The chemical problem at this site is that its exposed hydrocarbon is mixed in with charged side chains and backbone groups, so a binder has to cover the greasy parts without leaving polar ones short of partners. The target is an RloB domain-containing protein from Pseudomonadota, possibly just one domain of it, and the binder is a 75-residue helical minibinder. The structures and effects on binding described here are presumably sensible estimates from prediction, but none has been measured.

Target sequence: MAPRHPNRPQYRTLLLVGEGETEQAFLQHVKALYVQRGSGLRVTVRCAHGKGAGHVVDYAIRQRIHQFDQVAALLDTDAGWTAAVQKRAREKHIQVLKSEPCFEAMLLRAIGQYAGGPAKELKTRLAPLVHGDALNSLHYATHFGVDALQAGRMIESTLDDLLRLLVA

Starting binder: MSSASRRTRRFLLRLVKFLIKFLRRRGAGARDLRRLLKYVEKNPGNASKILDYLLRFFRRNPRYKREFRRELRSQ

Structure prediction before any mutation:
């Protein structure tokens, strides 16, 4: 049997799904920092525009009709992460990136900031680090640059898993 | 040195200090980490040296990496 053409580039396609616009902006930010042009990896970032892990997973499943090689969903464990959602994700080959308890806590821990307390306080504490317009990727660049992210991946396994997906 | 860079440096120094305590509890040596800590404290622009060392240390010691992460999360 002849080998496949190993010296021809093969594009690998990755879909990253985030719950809301704040997560989408972060995913775009890390894509810009880690995905090298010409690497053979094409990354698409989508926003599910809805609350809860079930919604994020179901949105990601619907996107599989576009035949991505790999689909990953970034979701919170404190909202709708159930055994049924986990089963659907597994059955449909959605890689789950879990933020425990939530995205804000994961990011605060990644840069060595206090991440305790209720969700309202976490959002308030994160907001100035990403500024009031959380869709602006430049605000992620100030406090979540490459050095900060590399430090954070040492302790946050979900962040490490995400960033490993971005390397072809 | 920007405020974000100073924050990252302080965080990395804190991680190294936790790692030294973690290793001592396990009866493991931390001499190279203590030398790195002193060097970086004297040279404020050297967060990259901490990152390089931690990356190499955990690559060589994946069991310690998993256990260290677990201990940090239990705080």
């Amino acid at each position: 049997m002849a080998p496949r053409h190993p010296n021809r580039p093969q594009y690998r396609t990755l879909l990253l799904v985030g719950e809301g616009e704040t997560e989408q902006a972060f995913l775009q930010h890390v894509k810009a920092l880690y995905v090298q042009r010409g690497s053979g990896l094409r990354v698409t970032v989508r926003c599910a525009h809805g609350k809860g892990a079930g919604h994020v997973v179901d949105y990601a499943i619907r996107q599989r009709i576009h035949q991505f090689d790999q689909v990953a969903a970034l979701l919170d464990t404190d909202a709708g992460w159930t055994a049924a959602v986990q089963k659907r994700a597994r059955e449909k080959h959605i890689q789950v990136l879990k933020s425990e308890p939530c995205f804000e806590a994961m990011l605060l821990r990644a840069i060595g900031q206090y991440a305790g307390g209720p969700a309202k306080e976490l959002k308030t504490r994160l907001a100035p680090l990403v500024h009031g317009d959380a869709l602006n990727s430049l605000h992620y660049a100030t406090h979540f640059g490459v050095d900060a992210l590399q430090a954070g991946r040492m302790i946050e396994s979900t962040l490490d898993d995400l960033l490993r997906l971005l390397v072809a | 040195m920007s405020s974000a860079s100073r924050r990252t440096r302080r965080f990395l120094l804190r991680l190294v200090k936790f790692l030294i305590k973690f290793l001592r509890r396990r009866g493991a040596g931390a001499r190279d980490l203590r030398r790195l800590l002193k060097y970086v404290e004297k040279n404020p622009g050297n967060a990259s040296k901490i990152l390089d060392y931690l990356l190499r240390f955990f690559r060589r010691n994946p069991r310690y990496k998993r256990e260290f992460r677990r201990e940090l999360r239990s705080q």

In the starting model, binder helix 1 lies across target residues Ala110 to Gly112 and the stretch from Asp147 to Ile155. Helix 3 meets that same stretch, and helix 4 reaches its far end and target Asp160. Each variant is built on the incumbent, meaning the best design so far, and compared with it.

Swap in phenylalanine 58 to glutamine and the design ends up a weaker predicted binder. Phe58, in binder helix 3, only grazes target Met154, and the glutamine variant cannot be placed reliably on the target. So light a contact hardly explains the loss, though the ring may also support the binder's own core.

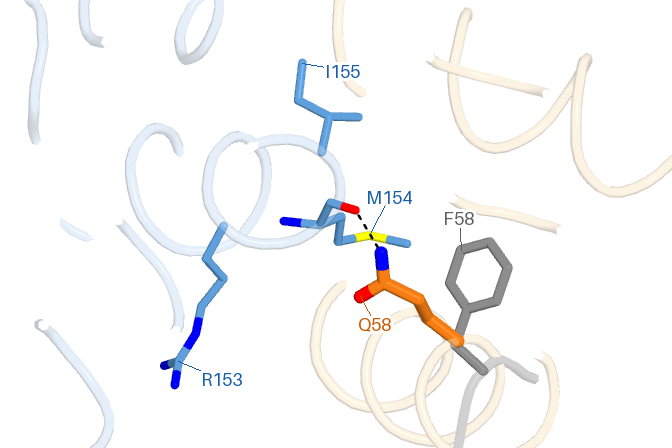
Phenylalanine 58 to glutamine near target Arg153, Met154 and Ile155, with the old side chain gray, the new one orange and target residues blue. Each close-up shows one of several predicted models, with close polar atoms joined by dashes; the text follows the consensus of the predictions, so the two can differ.

Modelling phenylalanine 11 to alanine suggests much poorer binding. From binder helix 1, Phe11 rests against target Ala110, Ile111, Gly112, Ala151 and Ile155, bridging two segments of the chain. With alanine there is no trustworthy docked structure, presumably because a methyl group leaves most of this nonpolar patch uncovered.

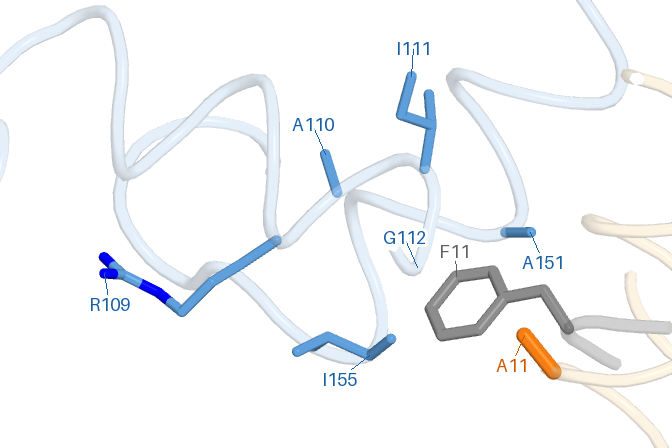
Phenylalanine 11 to alanine, with target Ala110, Ile111, Gly112, Ala151 and Ile155.

The sequence containing valine 16 to alanine is predicted to bind more tightly, and it becomes the incumbent. Neither side chain at this helix 1 position keeps up any contact with the target, so the interface offers no explanation. Alanine favors a helix more than branched valine does, which could steady the binder.

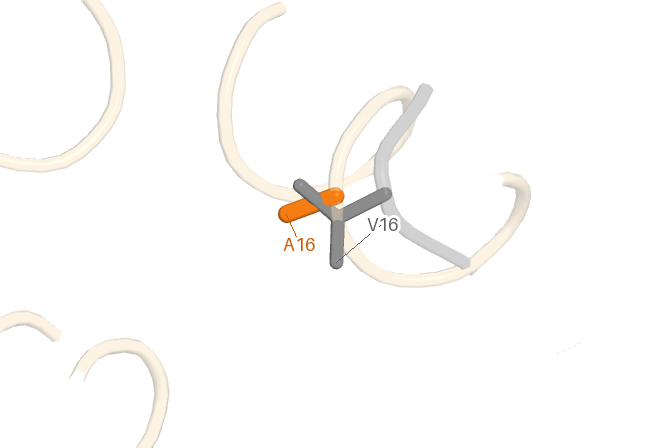
Valine 16 to alanine, with no target residue close enough to draw.

Under alanine 4 to tyrosine together with leucine 72 to methionine, predicted affinity moves upward, and both are carried forward. Position 4, in the binder's opening loop, shifts from target Thr142 and His143 to Asp147, while position 72 in helix 4 stays against target Ile155. The binder's Ser5 backbone and Thr8 gain hydrogen bonds to Asp147, its Arg7 settles on target Ile111, and its Leu51 leaves target Ala151. The rearrangement around Asp147 may help, but neither replacement can be credited separately.

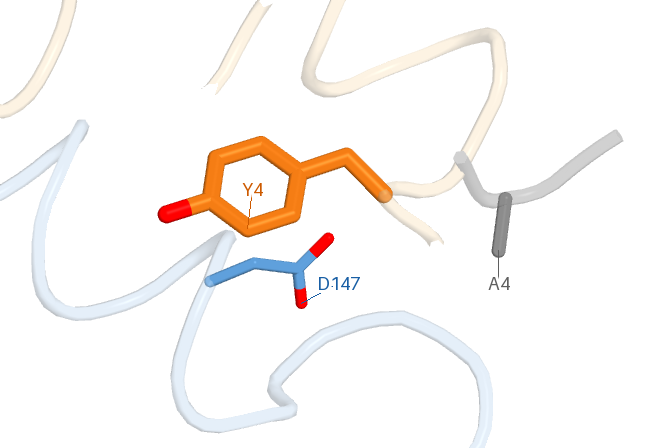
Alanine 4 to tyrosine beside target Asp147, with the old binder laid onto the new pose.

Swap in phenylalanine 11 to aspartate and the binder ends up far weaker in the prediction, with no dependable binding arrangement. Aspartate removes the ring and offers a charge to the nonpolar surface around target Ile111 and Ile155. Shedding water from a carboxylate there is likely to be costly.

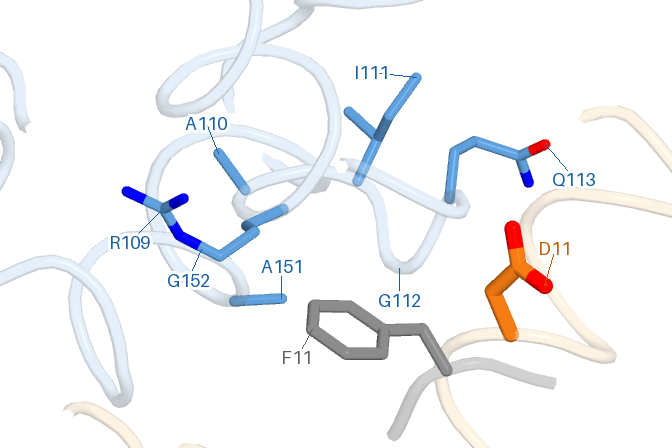
Phenylalanine 11 to aspartate near target Ala110, Ile111, Gly112 and Ala151, with the variant laid onto the earlier design's pose.

Evaluating arginine 7 to threonine suggests poorer binding. Arg7 in binder helix 1 lies against target Ile111, whereas threonine only brushes Ile111 and Gln113. Shorter reach is one possible cause, and threonine's branching, which is awkward in a helix, is another.

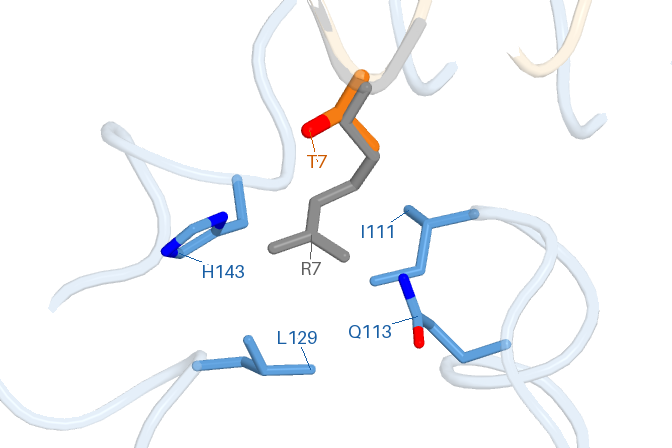
Arginine 7 to threonine, with target Ile111, Gln113, Leu129 and His143.

The sequence containing arginine 7 to alanine is expected to bind about as tightly as the incumbent, which stays in place. Alanine makes no lasting target contact, and a salt bridge from binder Arg73 to target Glu156 disappears too. Both interactions therefore look dispensable in this design, and threonine's trouble is more plausibly its shape than its reach.

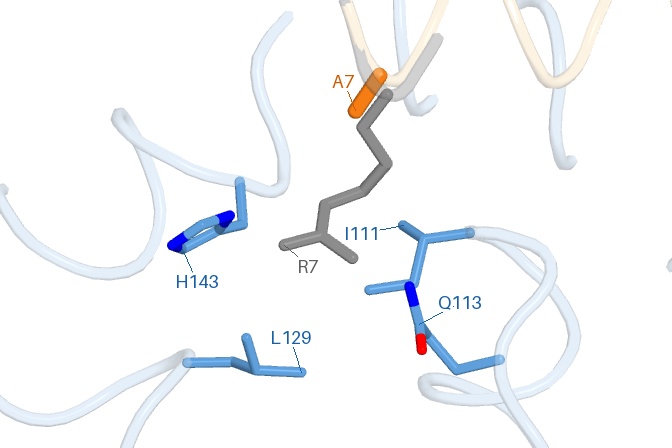
Arginine 7 to alanine, with target Ile111, Gln113, Leu129 and His143.

Under tyrosine 4 to proline, computed affinity rises, making this the new incumbent. Proline sits against target Asp147 as tyrosine does, and binder Leu51 gains contact with target Asp147 and Ala151. The hydrogen bonds from binder Ser5 and Thr8 to Asp147 are lost, as is Arg7's packing on Ile111, so the gain does not depend on them. Proline may instead stiffen the lead-in to helix 1 and let helix 3 sit closer.

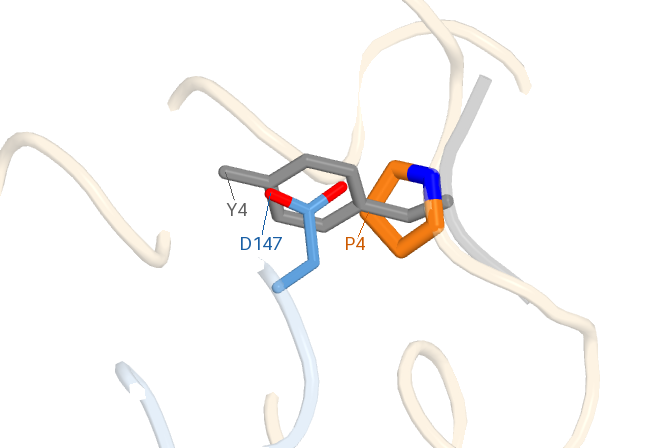
Tyrosine 4 to proline beside target Asp147.

Swap in arginine 69 to histidine and the design ends up a much weaker predicted binder. Arg69 reaches from binder helix 4 to pack against target Met154, Ile155 and Ser157, hydrogen bond to the backbone of Arg153 and Met154, and form a salt bridge with Asp160. Histidine keeps the packing and the Met154 bond, but loses the Arg153 bond and the salt bridge. Binder Leu15 and Leu55 gain contacts while Leu51 leaves target Asp147. A short, mostly neutral ring apparently cannot serve the backbone carbonyls and the carboxylate at once.

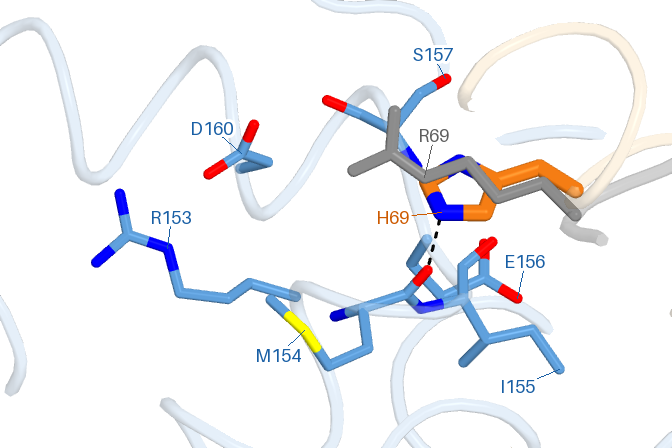
Arginine 69 to histidine, with target Arg153, Met154, Ile155, Ser157 and Asp160.

Modelling leucine 12 to valine suggests essentially unchanged binding, and the incumbent keeps its leucine. Leu12 in binder helix 1 packs against target Ala151, which the shorter valine hardly reaches. That contact seems to contribute little.

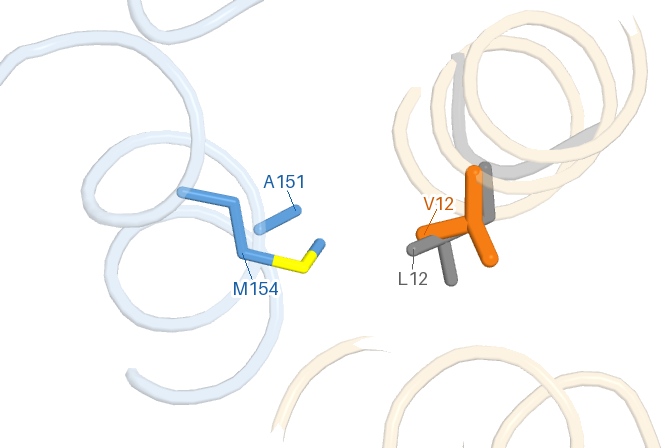
Leucine 12 to valine near target Ala151 and Met154.

The sequence containing arginine 69 to leucine is predicted to bind far more loosely. Leucine retains only the contact with target Ile155, giving up the backbone hydrogen bonds and the Asp160 salt bridge. Other contacts shift as well: binder Phe11 loses target Ala110, Phe58 loses Met154, and Leu51 moves from Asp147 to Met154, while binder Ser5 regains its bond to Asp147. As with histidine, the likely lesson is that packing cannot stand in for arginine's charge and hydrogen bond donors.

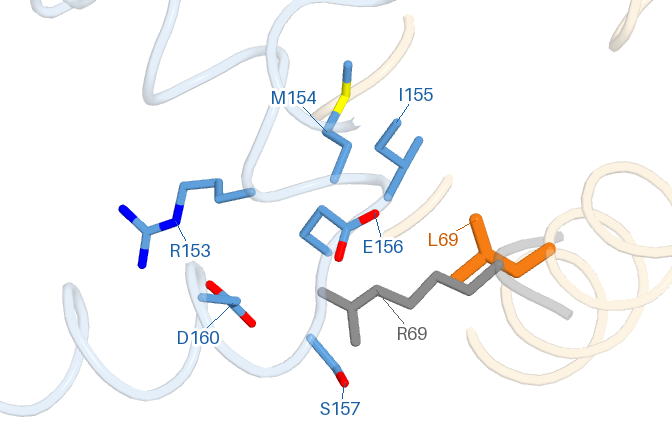
Arginine 69 to leucine, with target Arg153, Met154, Ile155, Ser157 and Asp160.

Under threonine 8 to tyrosine, modelled affinity drops sharply. Thr8 in binder helix 1 sits against target Asp147. Tyrosine touches Ala148 as well, but binder Pro4 comes away from Asp147 and Leu12 from Ala151. The ring probably acts as a wedge, lifting its neighbors off the surface.

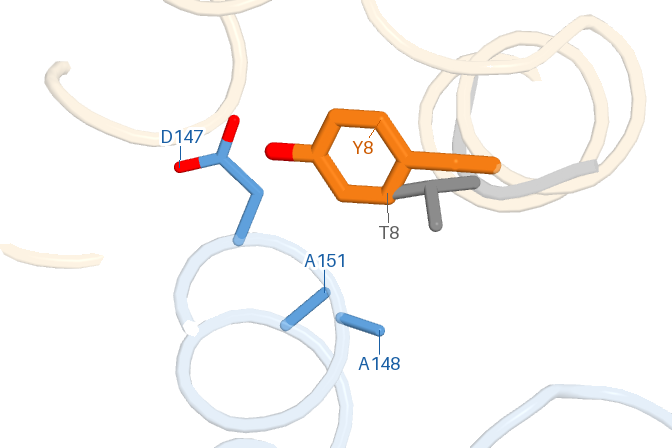
Threonine 8 to tyrosine, with target Asp147, Ala148 and Ala151.

Swap in phenylalanine 11 to tryptophan and the binder ends up weaker by prediction. The indole still covers target Ile111, Gly112 and Ile155 and adds a hydrogen bond to the Ala110 backbone, but no longer packs against Ala110 or Ala151. The new bond apparently does not repay the poorer fit of a larger ring.

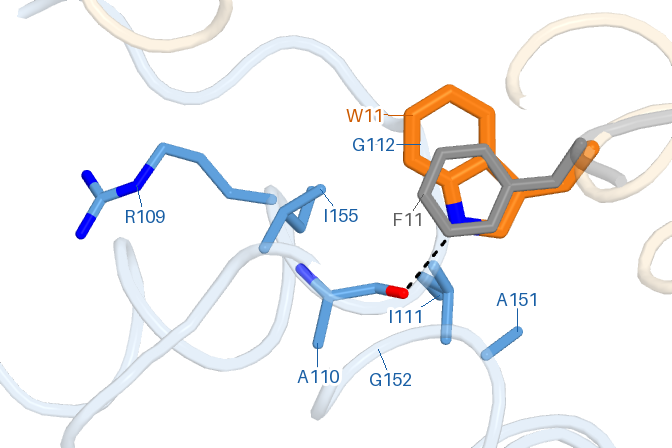
Phenylalanine 11 to tryptophan, with target Ala110, Ile111, Gly112, Ala151 and Ile155.

Evaluating phenylalanine 11 to alanine on the present incumbent again suggests much poorer binding. Without the ring between target Ile111 and Ile155, the complex once more has no reliable arrangement. The replacements accumulated elsewhere do not appear to relieve the dependence on it.

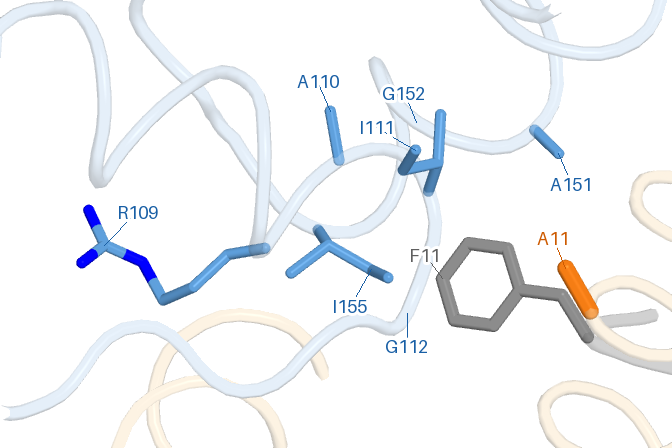
Phenylalanine 11 to alanine, with target Ala110, Ile111, Gly112, Ala151 and Ile155.

The sequence containing arginine 7 to glycine and arginine 73 to proline is expected to bind far more loosely. In this incumbent, Arg7 hydrogen bonds to target Gln113 and His143, and Arg73 in helix 4 lies against target Arg109 despite their like charges. Neither new residue holds a target contact, although binder Leu55 picks up target Gln150. Glycine and proline both tend to destabilize helices, which may matter more than the lost contacts, but the blame cannot be divided between them.

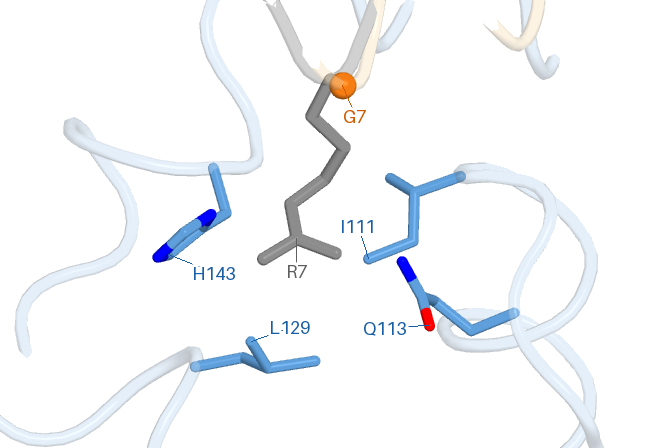
Arginine 7 to glycine, with target Ile111, Gln113, Leu129 and His143.

Under phenylalanine 11 to tyrosine, predicted affinity falls a long way. The only addition is a hydroxyl, yet the variant cannot be docked with any certainty. The patch formed by target Ala110, Ile111, Gly112, Ala151 and Ile155 may offer neither room nor a partner for a polar group at the ring's tip.

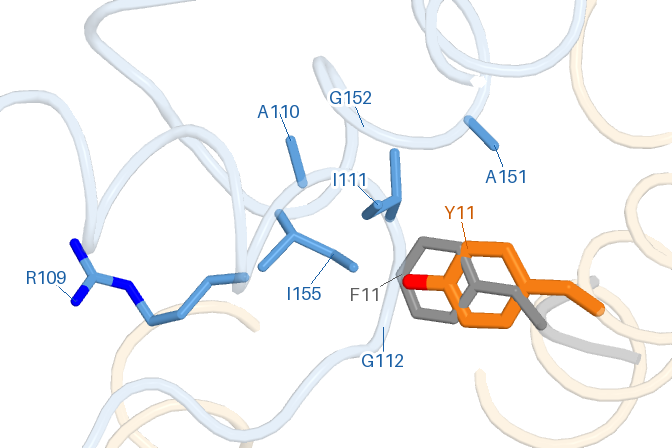
Phenylalanine 11 to tyrosine, with target Ala110, Ile111, Gly112, Ala151 and Ile155.

Swap in methionine 72 to valine and the design ends up a stronger predicted binder, taking over as the incumbent. Both side chains pack against target Ile155 from helix 4, so the contacts do not account for the difference. Compact valine may simply give up less freedom on binding than flexible methionine.

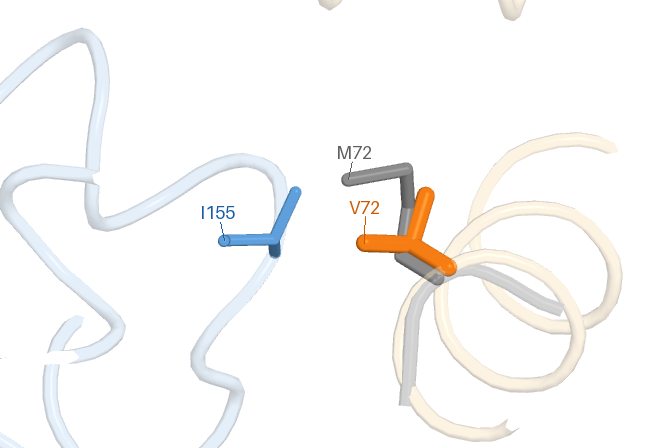
Methionine 72 to valine beside target Ile155.

That variant is the best overall, with a confidently modelled interface and far better predicted binding than the start. Its net replacements are alanine 4 to proline, valine 16 to alanine and leucine 72 to valine.

Final binder: MSSPSRRTRRFLLRLAKFLIKFLRRRGAGARDLRRLLKYVEKNPGNASKILDYLLRFFRRNPRYKREFRREVRSQ

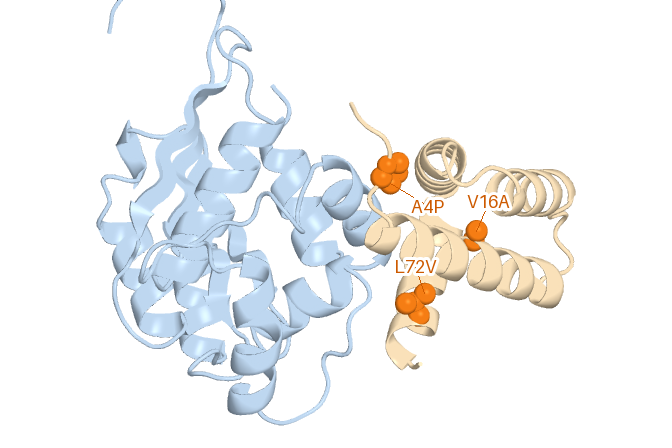
The whole final complex, with the target pale blue, the binder pale orange and side chains that differ from the start as orange spheres.

For this target, the predictions favor a binder built around Phe11 and Arg69. Position 11 wants a plain aromatic ring on the patch between target Ile111 and Ile155, since smaller, larger, charged and hydroxylated alternatives all fare worse. Position 69 wants a long, positive side chain that reaches both the target's Arg153 and Met154 backbone and its Asp160. Around these, the models prefer phenylalanine to glutamine at 58 beside target Met154, a compact hydrophobe at 72 against Ile155, proline at 4 by Asp147, and alanine at 16 away from the interface. Binder Leu15, Leu51, Leu54 and Leu55 add packing, Arg14 bonds to the target's Gly112 backbone and Lys65 pairs with Asp160, though none of these is tested by replacement. Position 12 tolerates valine, and position 7 tolerates alanine in the design where it is tried. The predictions argue against threonine at 7, a bulky ring at 8, and glycine at 7 combined with proline at 73.